# Designing a minibinder for a cyanobacterial DUF86 protein

The target, a DUF86 domain-containing protein from Cyanophyceae: MPSRDWRLRLQDILESISEIEQRTKAMTFEEFAKNQTNIKAVLYDFIIIGEATRNVPKEIQSRYPLIPWRLMAGMRNVATHEYFQVNLSRIWATIREDLPTLVPQIQEVLSREKKQNSCGAFVIFRVC

The starting binder, 63 residues long: MPEIARRLSFEDLEKMSMAELSMLIDMAEDWLERNPGSPDAEAVDDFAQDAVYLLRFKKMQQQ

The two are predicted to dock like this:
């Protein structure tokens, strides 16, 4: 059912964070800011994270109040505002300070919410 | 609350203090809880998202 697609959205978030981290982990801010290709790639992933977050049900979000869902949902807006305003330091701060802590938080949601997905794995997947 | 969201630009929010941003976020969240079906809900939610982003960055700049 369409209401179960939200797990795919959480996986989209994790994949986008991984792509940002792989791209930027060996860079300084100065190196990041000099290369428009890197900036565009990161902003594209910000858009994916924001859109995917908006498709996670509020019920799920309310169960994990320590996850900054509103900040994540707003990452699409960041791509719009910061690209035209050219404040790359805020984008860089998000990459370095916020994204690393999101990974284990999103993985925990996926782990704890397994029983809603499909029949066919462990006890949770077969208890439909 | 929707009028505030329409009146204040991203540039306006950039100039606000952490206390002002926190107050606007609380107002937006309270309004959204009381008006979930409003046609203005998306605009108020987008406004809150911008304020949260800017507040987070200001917190990082403090230390």
């Amino acid at each position: 059912m369409p209401s179960r697609d939200w797990r795919l959205r959480l996986q989209d978030i994790l994949e986008s964070i991984s792509e940002i981290e792989q791209r930027t982990k060996a860079m300084t801010f100065e190196e990041f800011a000099k290369n428009q290709t890197n900036i565009k790639a990161v902003l594209y992933d910000f858009i994916i994270i924001g859109e995917a977050t908006r498709n996670v049900p509020k019920e799920i979000q309310s169960r994990y109040p320590l996850i900054p869902w509103r900040l994540m949902a707003g990452m699409r807006n960041v791509a719009t505002h910061e690209y035209f305003q050219v404040n790359l330091s805020r984008i860089w701060a998000t990459i370095r300070e916020d994204l690393p802590t999101l990974v284990p938080q999103i993985q925990e949601v996926l782990s704890r919410e397994k029983k809603q997905n499909s029949c066919g794995a462990f006890v949770i997947f077969r208890v439909c | 609350m929707p009028e505030i969201a329409r009146r204040l630009s991203f540039e306006d929010l950039e100039k606000m203090s952490m206390a002002e941003l926190s107050m606007l976020i609380d107002m937006a969240e309270d309004w959204l809880e009381r008006n979930p079906g409003s046609p203005d809900a998306e605009a108020v939610d987008d406004f809150a998202q911008d304020a949260v982003y800017l507040l987070r960055f200001k917190k990082m700049q403090q230390q």

The site is largely helical. The binder's fourth helix lies across target L71, A73, G74, V78 and A93, amid charged target residues including R54, R70, R90 and D98. Its second helix reaches target H81 and R90.

All structures here are modelled, and every effect on binding is an estimate that no experiment has tested. Each candidate makes one swap in the baseline, the best design so far.

## Y53F

Does Y53F reduce binding to the target? Yes, it is predicted to. Binder Y53 rests against target V78, E82 and R90 and hydrogen-bonds to E82. Phenylalanine keeps the ring but lacks the hydroxyl, and the candidate cannot be placed reliably, which suggests the hydroxyl matters.

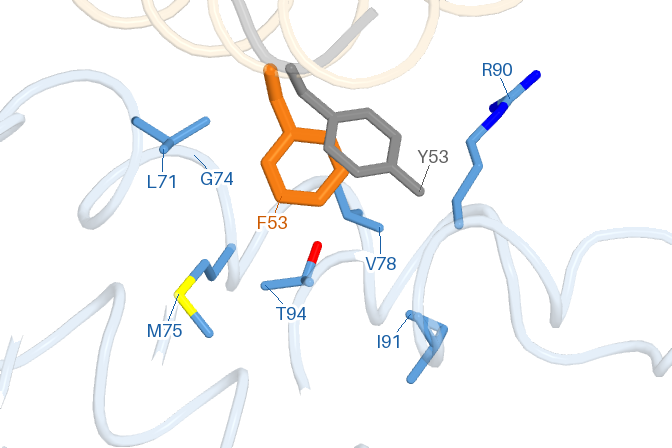
Y53F, with the old side chain in gray, the new in orange, and target residues including V78, R90 and T94 in blue. Only one of the repeated predictions is pictured each time, with dashes for its possible hydrogen bonds; a bond that most other predictions lack is treated as absent in the text.

## R56M

Would one expect R56M to bind less well than the baseline? Yes, weaker binding is expected. Binder R56 touches target L71 and forms a salt bridge with D98. Uncharged methionine cannot make that bridge, a plausible cause, although its position is uncertain.

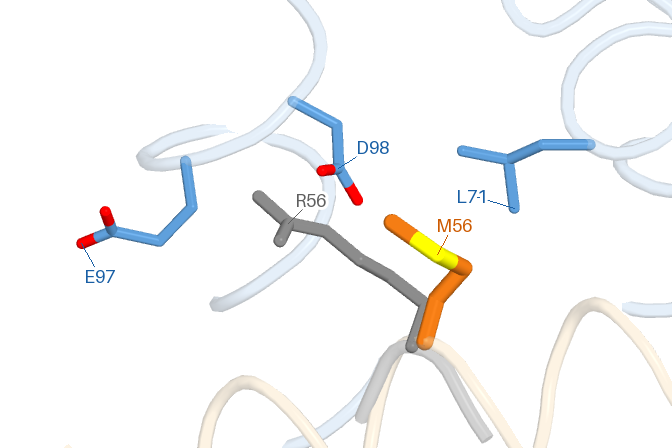
R56M near target L71, E97 and D98.

## F57M

What verdict would you give F57M? Unfavourable; predicted binding goes down. The binder's F57 ring lies against target R90 and A93. No dependable arrangement emerges with methionine, whose flexible chain may be a poor substitute for a flat ring.

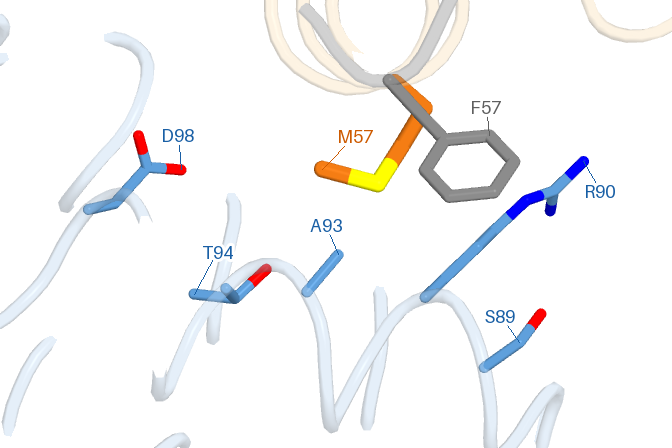
F57M beside target S89, R90 and A93.

## F10L

How does F10L affect complex formation? The complex is predicted to be disfavoured. F10, on the binder's second helix, leans on target H81. Leucine may suit histidine less well than an aromatic ring does, but the model is too uncertain to show its contacts.

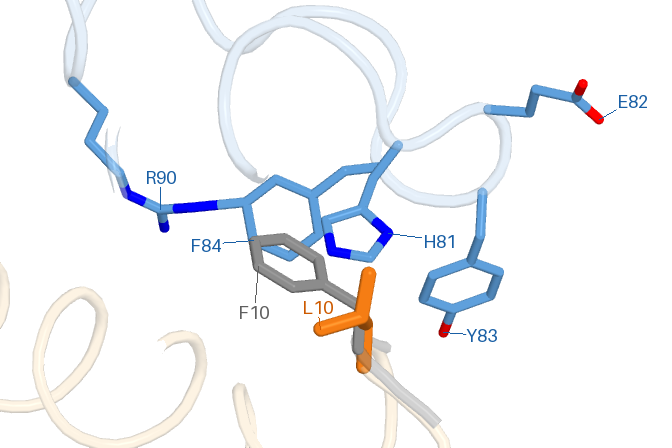
F10L near target H81, E82 and R90.

## F57W

Does F57W reduce binding? No, it increases predicted binding. Tryptophan keeps the contacts with target R90 and A93 and also reaches S89. Its larger ring system probably covers more of this target helix. F57W joins the baseline.

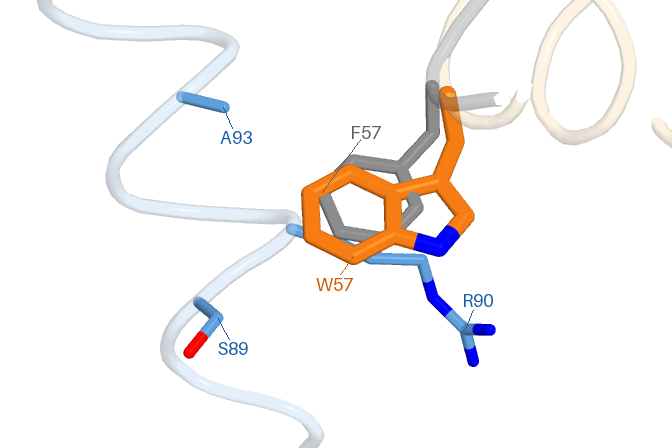
F57W with target S89, R90 and A93.

## A48L

Would one anticipate weaker binding with A48L? Yes, much weaker binding is predicted. Both side chains touch target R70 from the fourth helix. With leucine, however, binder D46 and Q49 lose their bonds to target R54, and binder R56 no longer lies against target D98. The extra bulk may shift the helix.

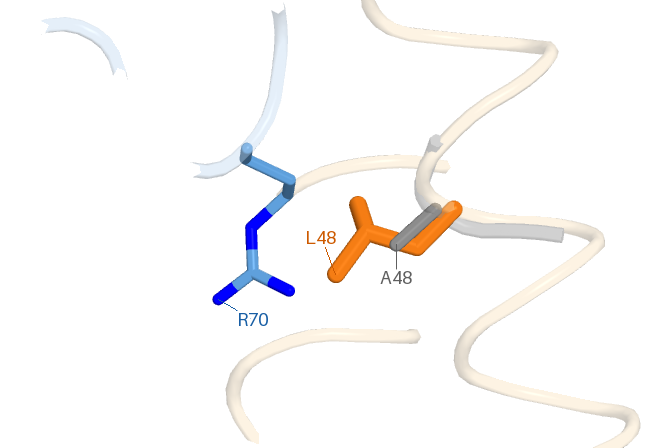
A48L beside target R70.

## R56Y

What is your verdict on R56Y? Strongly unfavourable; computed binding falls sharply. Arginine's contacts with target L71 and D98 give way to an uncertain placement. Tyrosine offers bulk and a hydroxyl but, like methionine, no positive charge, which may be the shared problem.

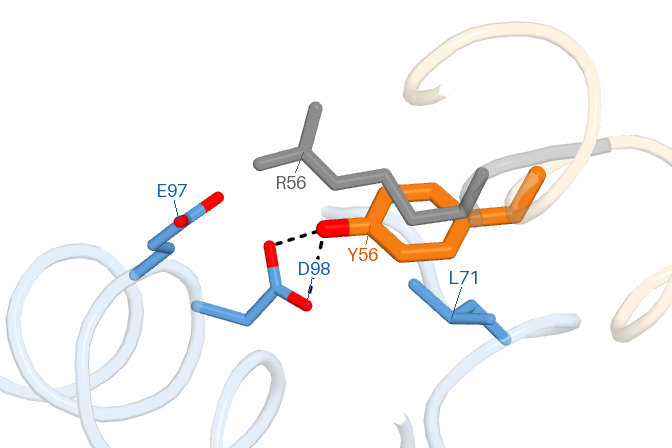
R56Y near target L71, E97 and D98.

## W57A

What does W57A do to complex formation? It is predicted to disfavour it strongly. Alanine still touches target R90 but loses S89 and A93. A lone methyl group presumably leaves bare much of the surface that tryptophan covers.

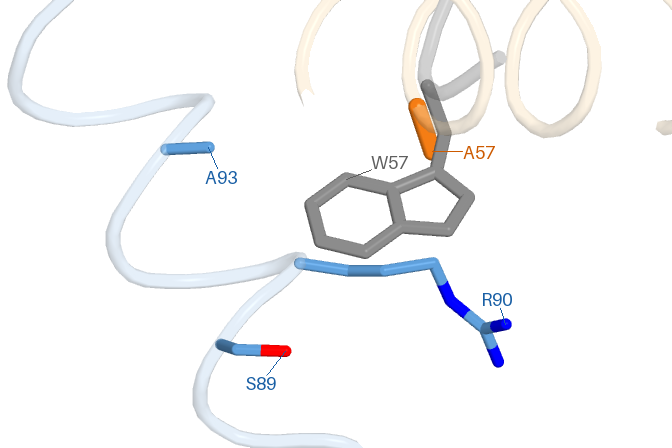
W57A with target S89, R90 and A93.

## M60I

Does M60I weaken binding? No, modelled binding improves. Near the binder's C-terminus, both residues meet target A93 and E97, so the contacts do not explain the gain. Branched isoleucine may give up less freedom on binding than flexible methionine. M60I joins F57W in the baseline.

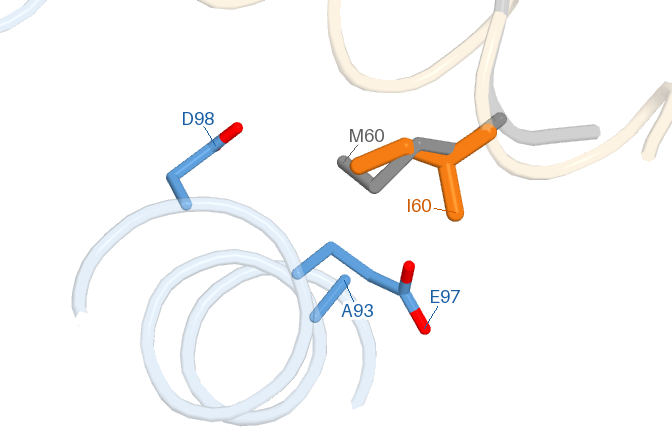
M60I near target A93, E97 and D98.

## A48L with I60 in place

Would one expect A48L to bind less well than this new baseline? Yes, far weaker binding is again expected. Leucine keeps alanine's contact with target R70. This time binder Q49 loses target G74, while binder Y53 gains a hydrogen bond to target T94. Both attempts are consistent with too little room beside R70.

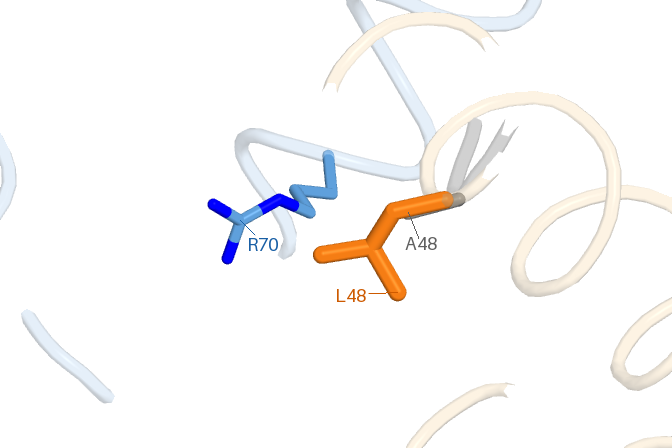
A48L next to target R70.

## R56M with W57 and I60 in place

How would you judge R56M now? Very unfavourable; predicted binding drops steeply. Without arginine against target L71 and D98, the binder again finds no reliable position. The two retained swaps apparently cannot make up for the missing salt bridge.

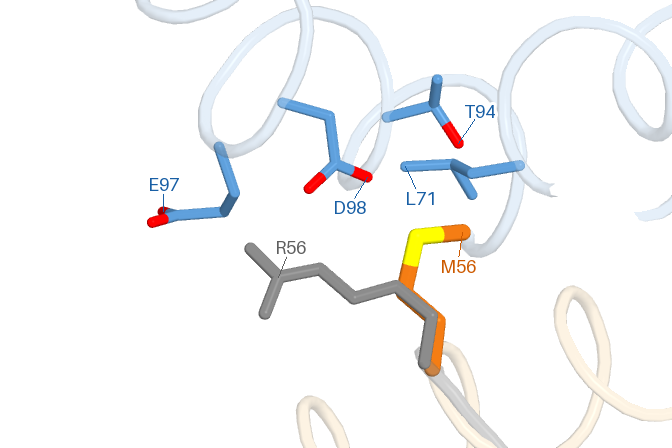
R56M among target L71, T94, E97 and D98.

## F10A

What happens to complex formation with F10A? It is predicted to be disfavoured. Alanine hardly reaches target H81, where phenylalanine rests, and binder D50 loses its hydrogen bond to that histidine. Binder Y53 trades packing against target R90 for hydrogen bonds to its backbone and to T94. As with leucine, the missing ring is a likely cause.

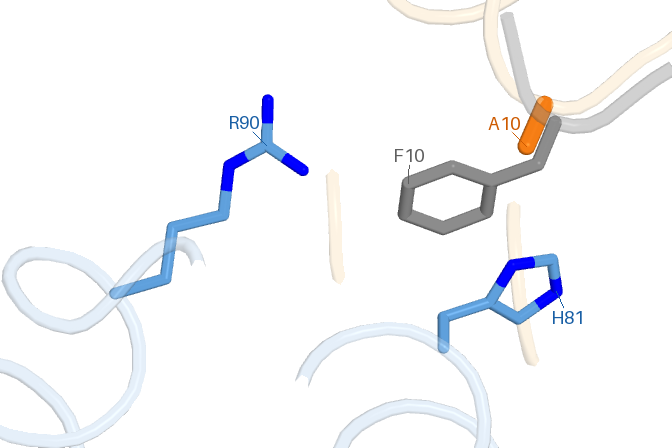
F10A with target H81 and R90.

## W57N

Does W57N reduce binding? Yes, the predicted loss is large. Small, polar asparagine retains only target R90, giving up S89 and A93. Contacts shift elsewhere too: binder E42 gains a salt bridge to target R54, while binder D50 loses its bond to target H81. The new contacts do not seem to replace the ring.

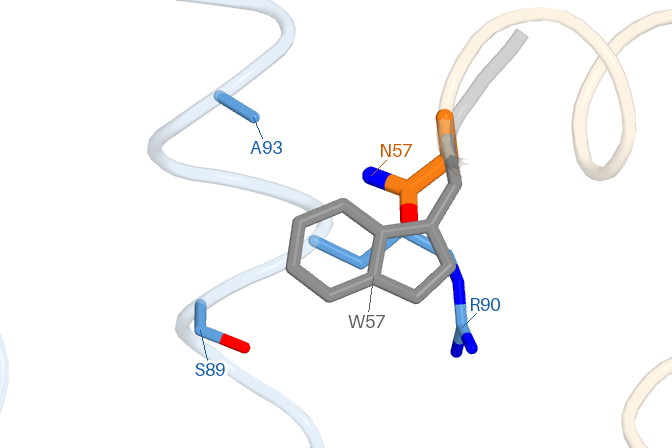
W57N beside target S89, R90 and A93.

## D46Q

Would one anticipate poorer binding from D46Q? Yes, it is expected to bind more weakly. In the current baseline, D46 on the binder's fourth helix forms a salt bridge with target R76 and a hydrogen bond with N77. Neutral glutamine makes neither and only grazes N77, suggesting that an acid suits this arginine-rich patch.

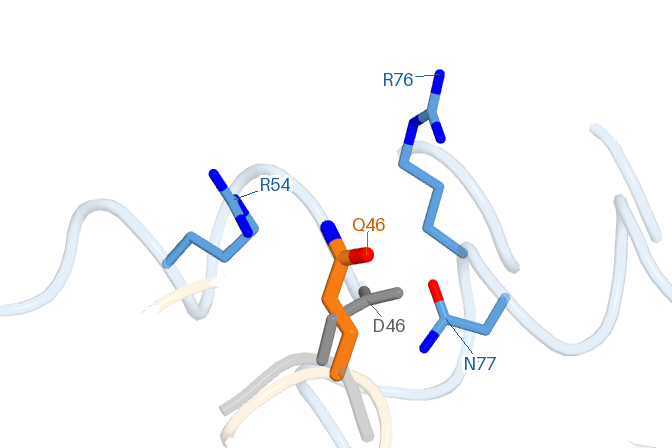
D46Q near target R54, R76 and N77.

## W57D

What verdict does W57D earn? Strongly unfavourable; computed binding goes far down. Aspartate forms a salt bridge with target R90 but loses S89 and A93, and hydrogen bonds from binder Q49 and D50 to target N77 and H81, respectively, disappear. Surface coverage appears to matter more here than charge pairing.

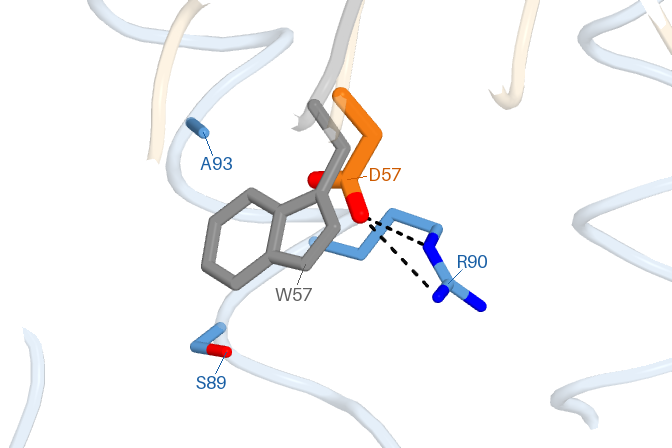
W57D with target S89, R90 and A93.

## E14S

How does complex formation respond to E14S? It is predicted to become less favourable. From the second helix, binder E14 makes a salt bridge with target R90. Serine, short and neutral, scarcely reaches it, so the position probably needs glutamate's charge, its length or both.

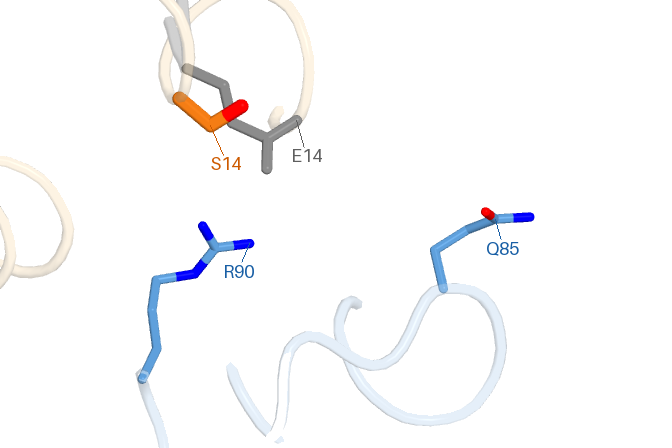
E14S near target Q85 and R90.

## Q49F

Does Q49F reduce binding? No, predicted binding holds about level. Binder Q49, in the fourth helix, touches target A73 and G74 and hydrogen-bonds to N77. Phenylalanine touches all three plus R54 and R70, but the hydrogen bonds to N77 from here and from binder D50 are lost. Gains and losses may cancel, and the baseline keeps Q49.

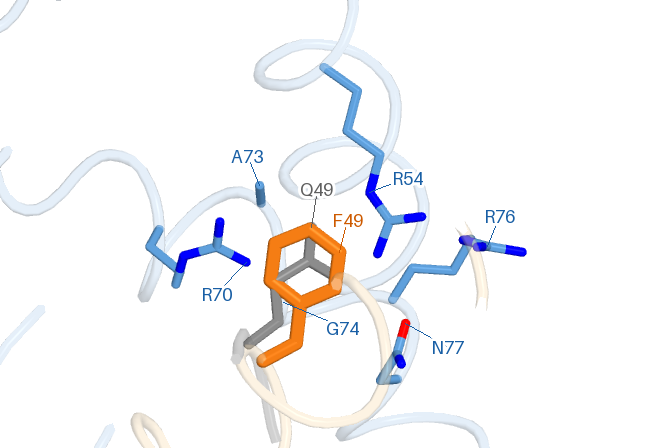
Q49F among target R54, R70, A73, G74 and N77.

## Q49N

Would one expect Q49N to bind less well than the baseline? No, better binding is expected. The shorter amide keeps target A73, leaves G74 and N77, and hydrogen-bonds to R70. Binder D45 gains a salt bridge to target K58 and a backbone hydrogen bond with R70, while binder F10 reaches target V78. These gains may outweigh the losses, which include binder D50's bond to target H81. Q49N joins the baseline.

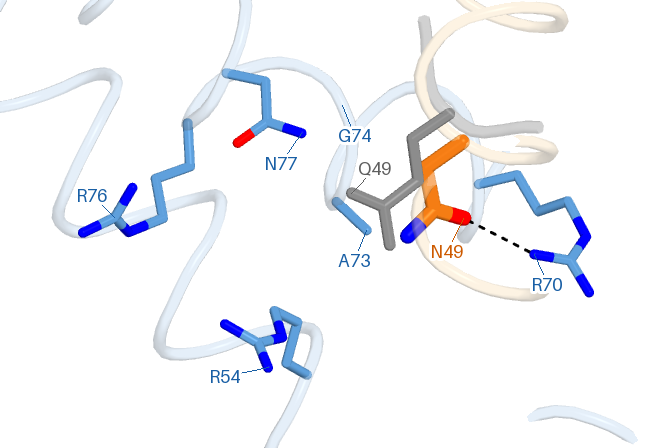
Q49N with target R70, A73, G74 and N77.

## E11D

What verdict would you give E11D? Neutral; predicted binding is essentially flat. On the second helix, binder E11 rests against target H81, whereas the shorter aspartate hydrogen-bonds to it. Either acid seems to serve, and the baseline keeps E11.

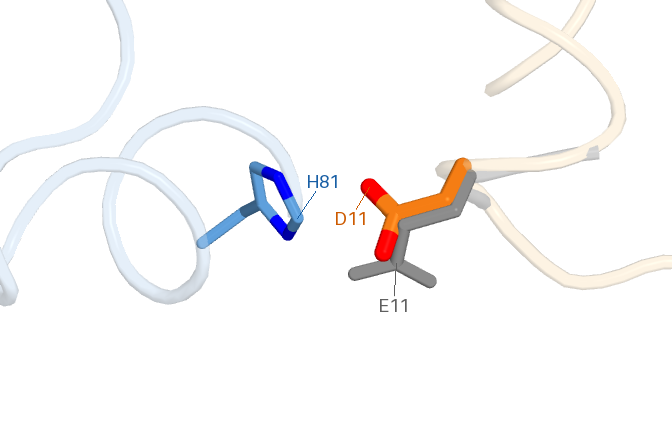
E11D beside target H81.

## F57W, M60I and Q49N together

The best design carries these three swaps and is predicted to bind far better than the start, with a confidently modelled interface.

Its sequence: MPEIARRLSFEDLEKMSMAELSMLIDMAEDWLERNPGSPDAEAVDDFANDAVYLLRWKKIQQQ

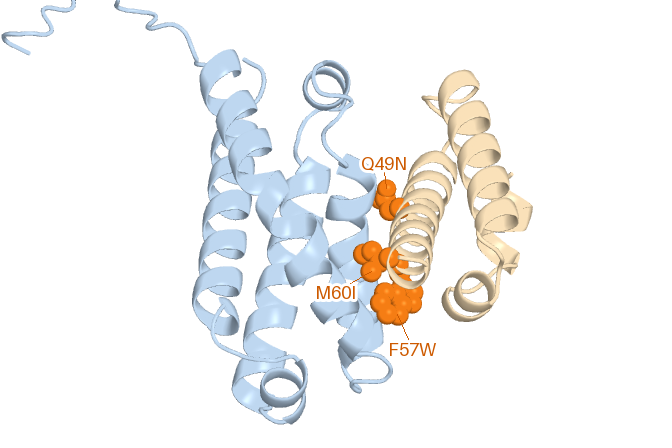
The final complex, with the target pale blue, the binder pale orange, and binder N49, W57 and I60 as orange spheres.

## What this target wants from a binder

The predictions favour an interface carried by the binder's fourth helix. Position 57 does best with a broad aromatic, tryptophan, over target S89, R90 and A93. Position 56 prefers arginine, paired with target D98. Position 53 prefers tyrosine, which in the final model packs among target L71, G74, M75 and V78 and hydrogen-bonds to T94 and the R90 backbone. Isoleucine is favoured at 60, asparagine at 49, small alanine at 48 and aspartate at 46. On the second helix, the models favour phenylalanine at 10 against target H81 and glutamate at 14 opposite target R90.

The same predictions argue against leucine's bulk at 48, removing the ring at 10 or 57, dropping the hydroxyl at 53, and neutralising 14, 46 or 56.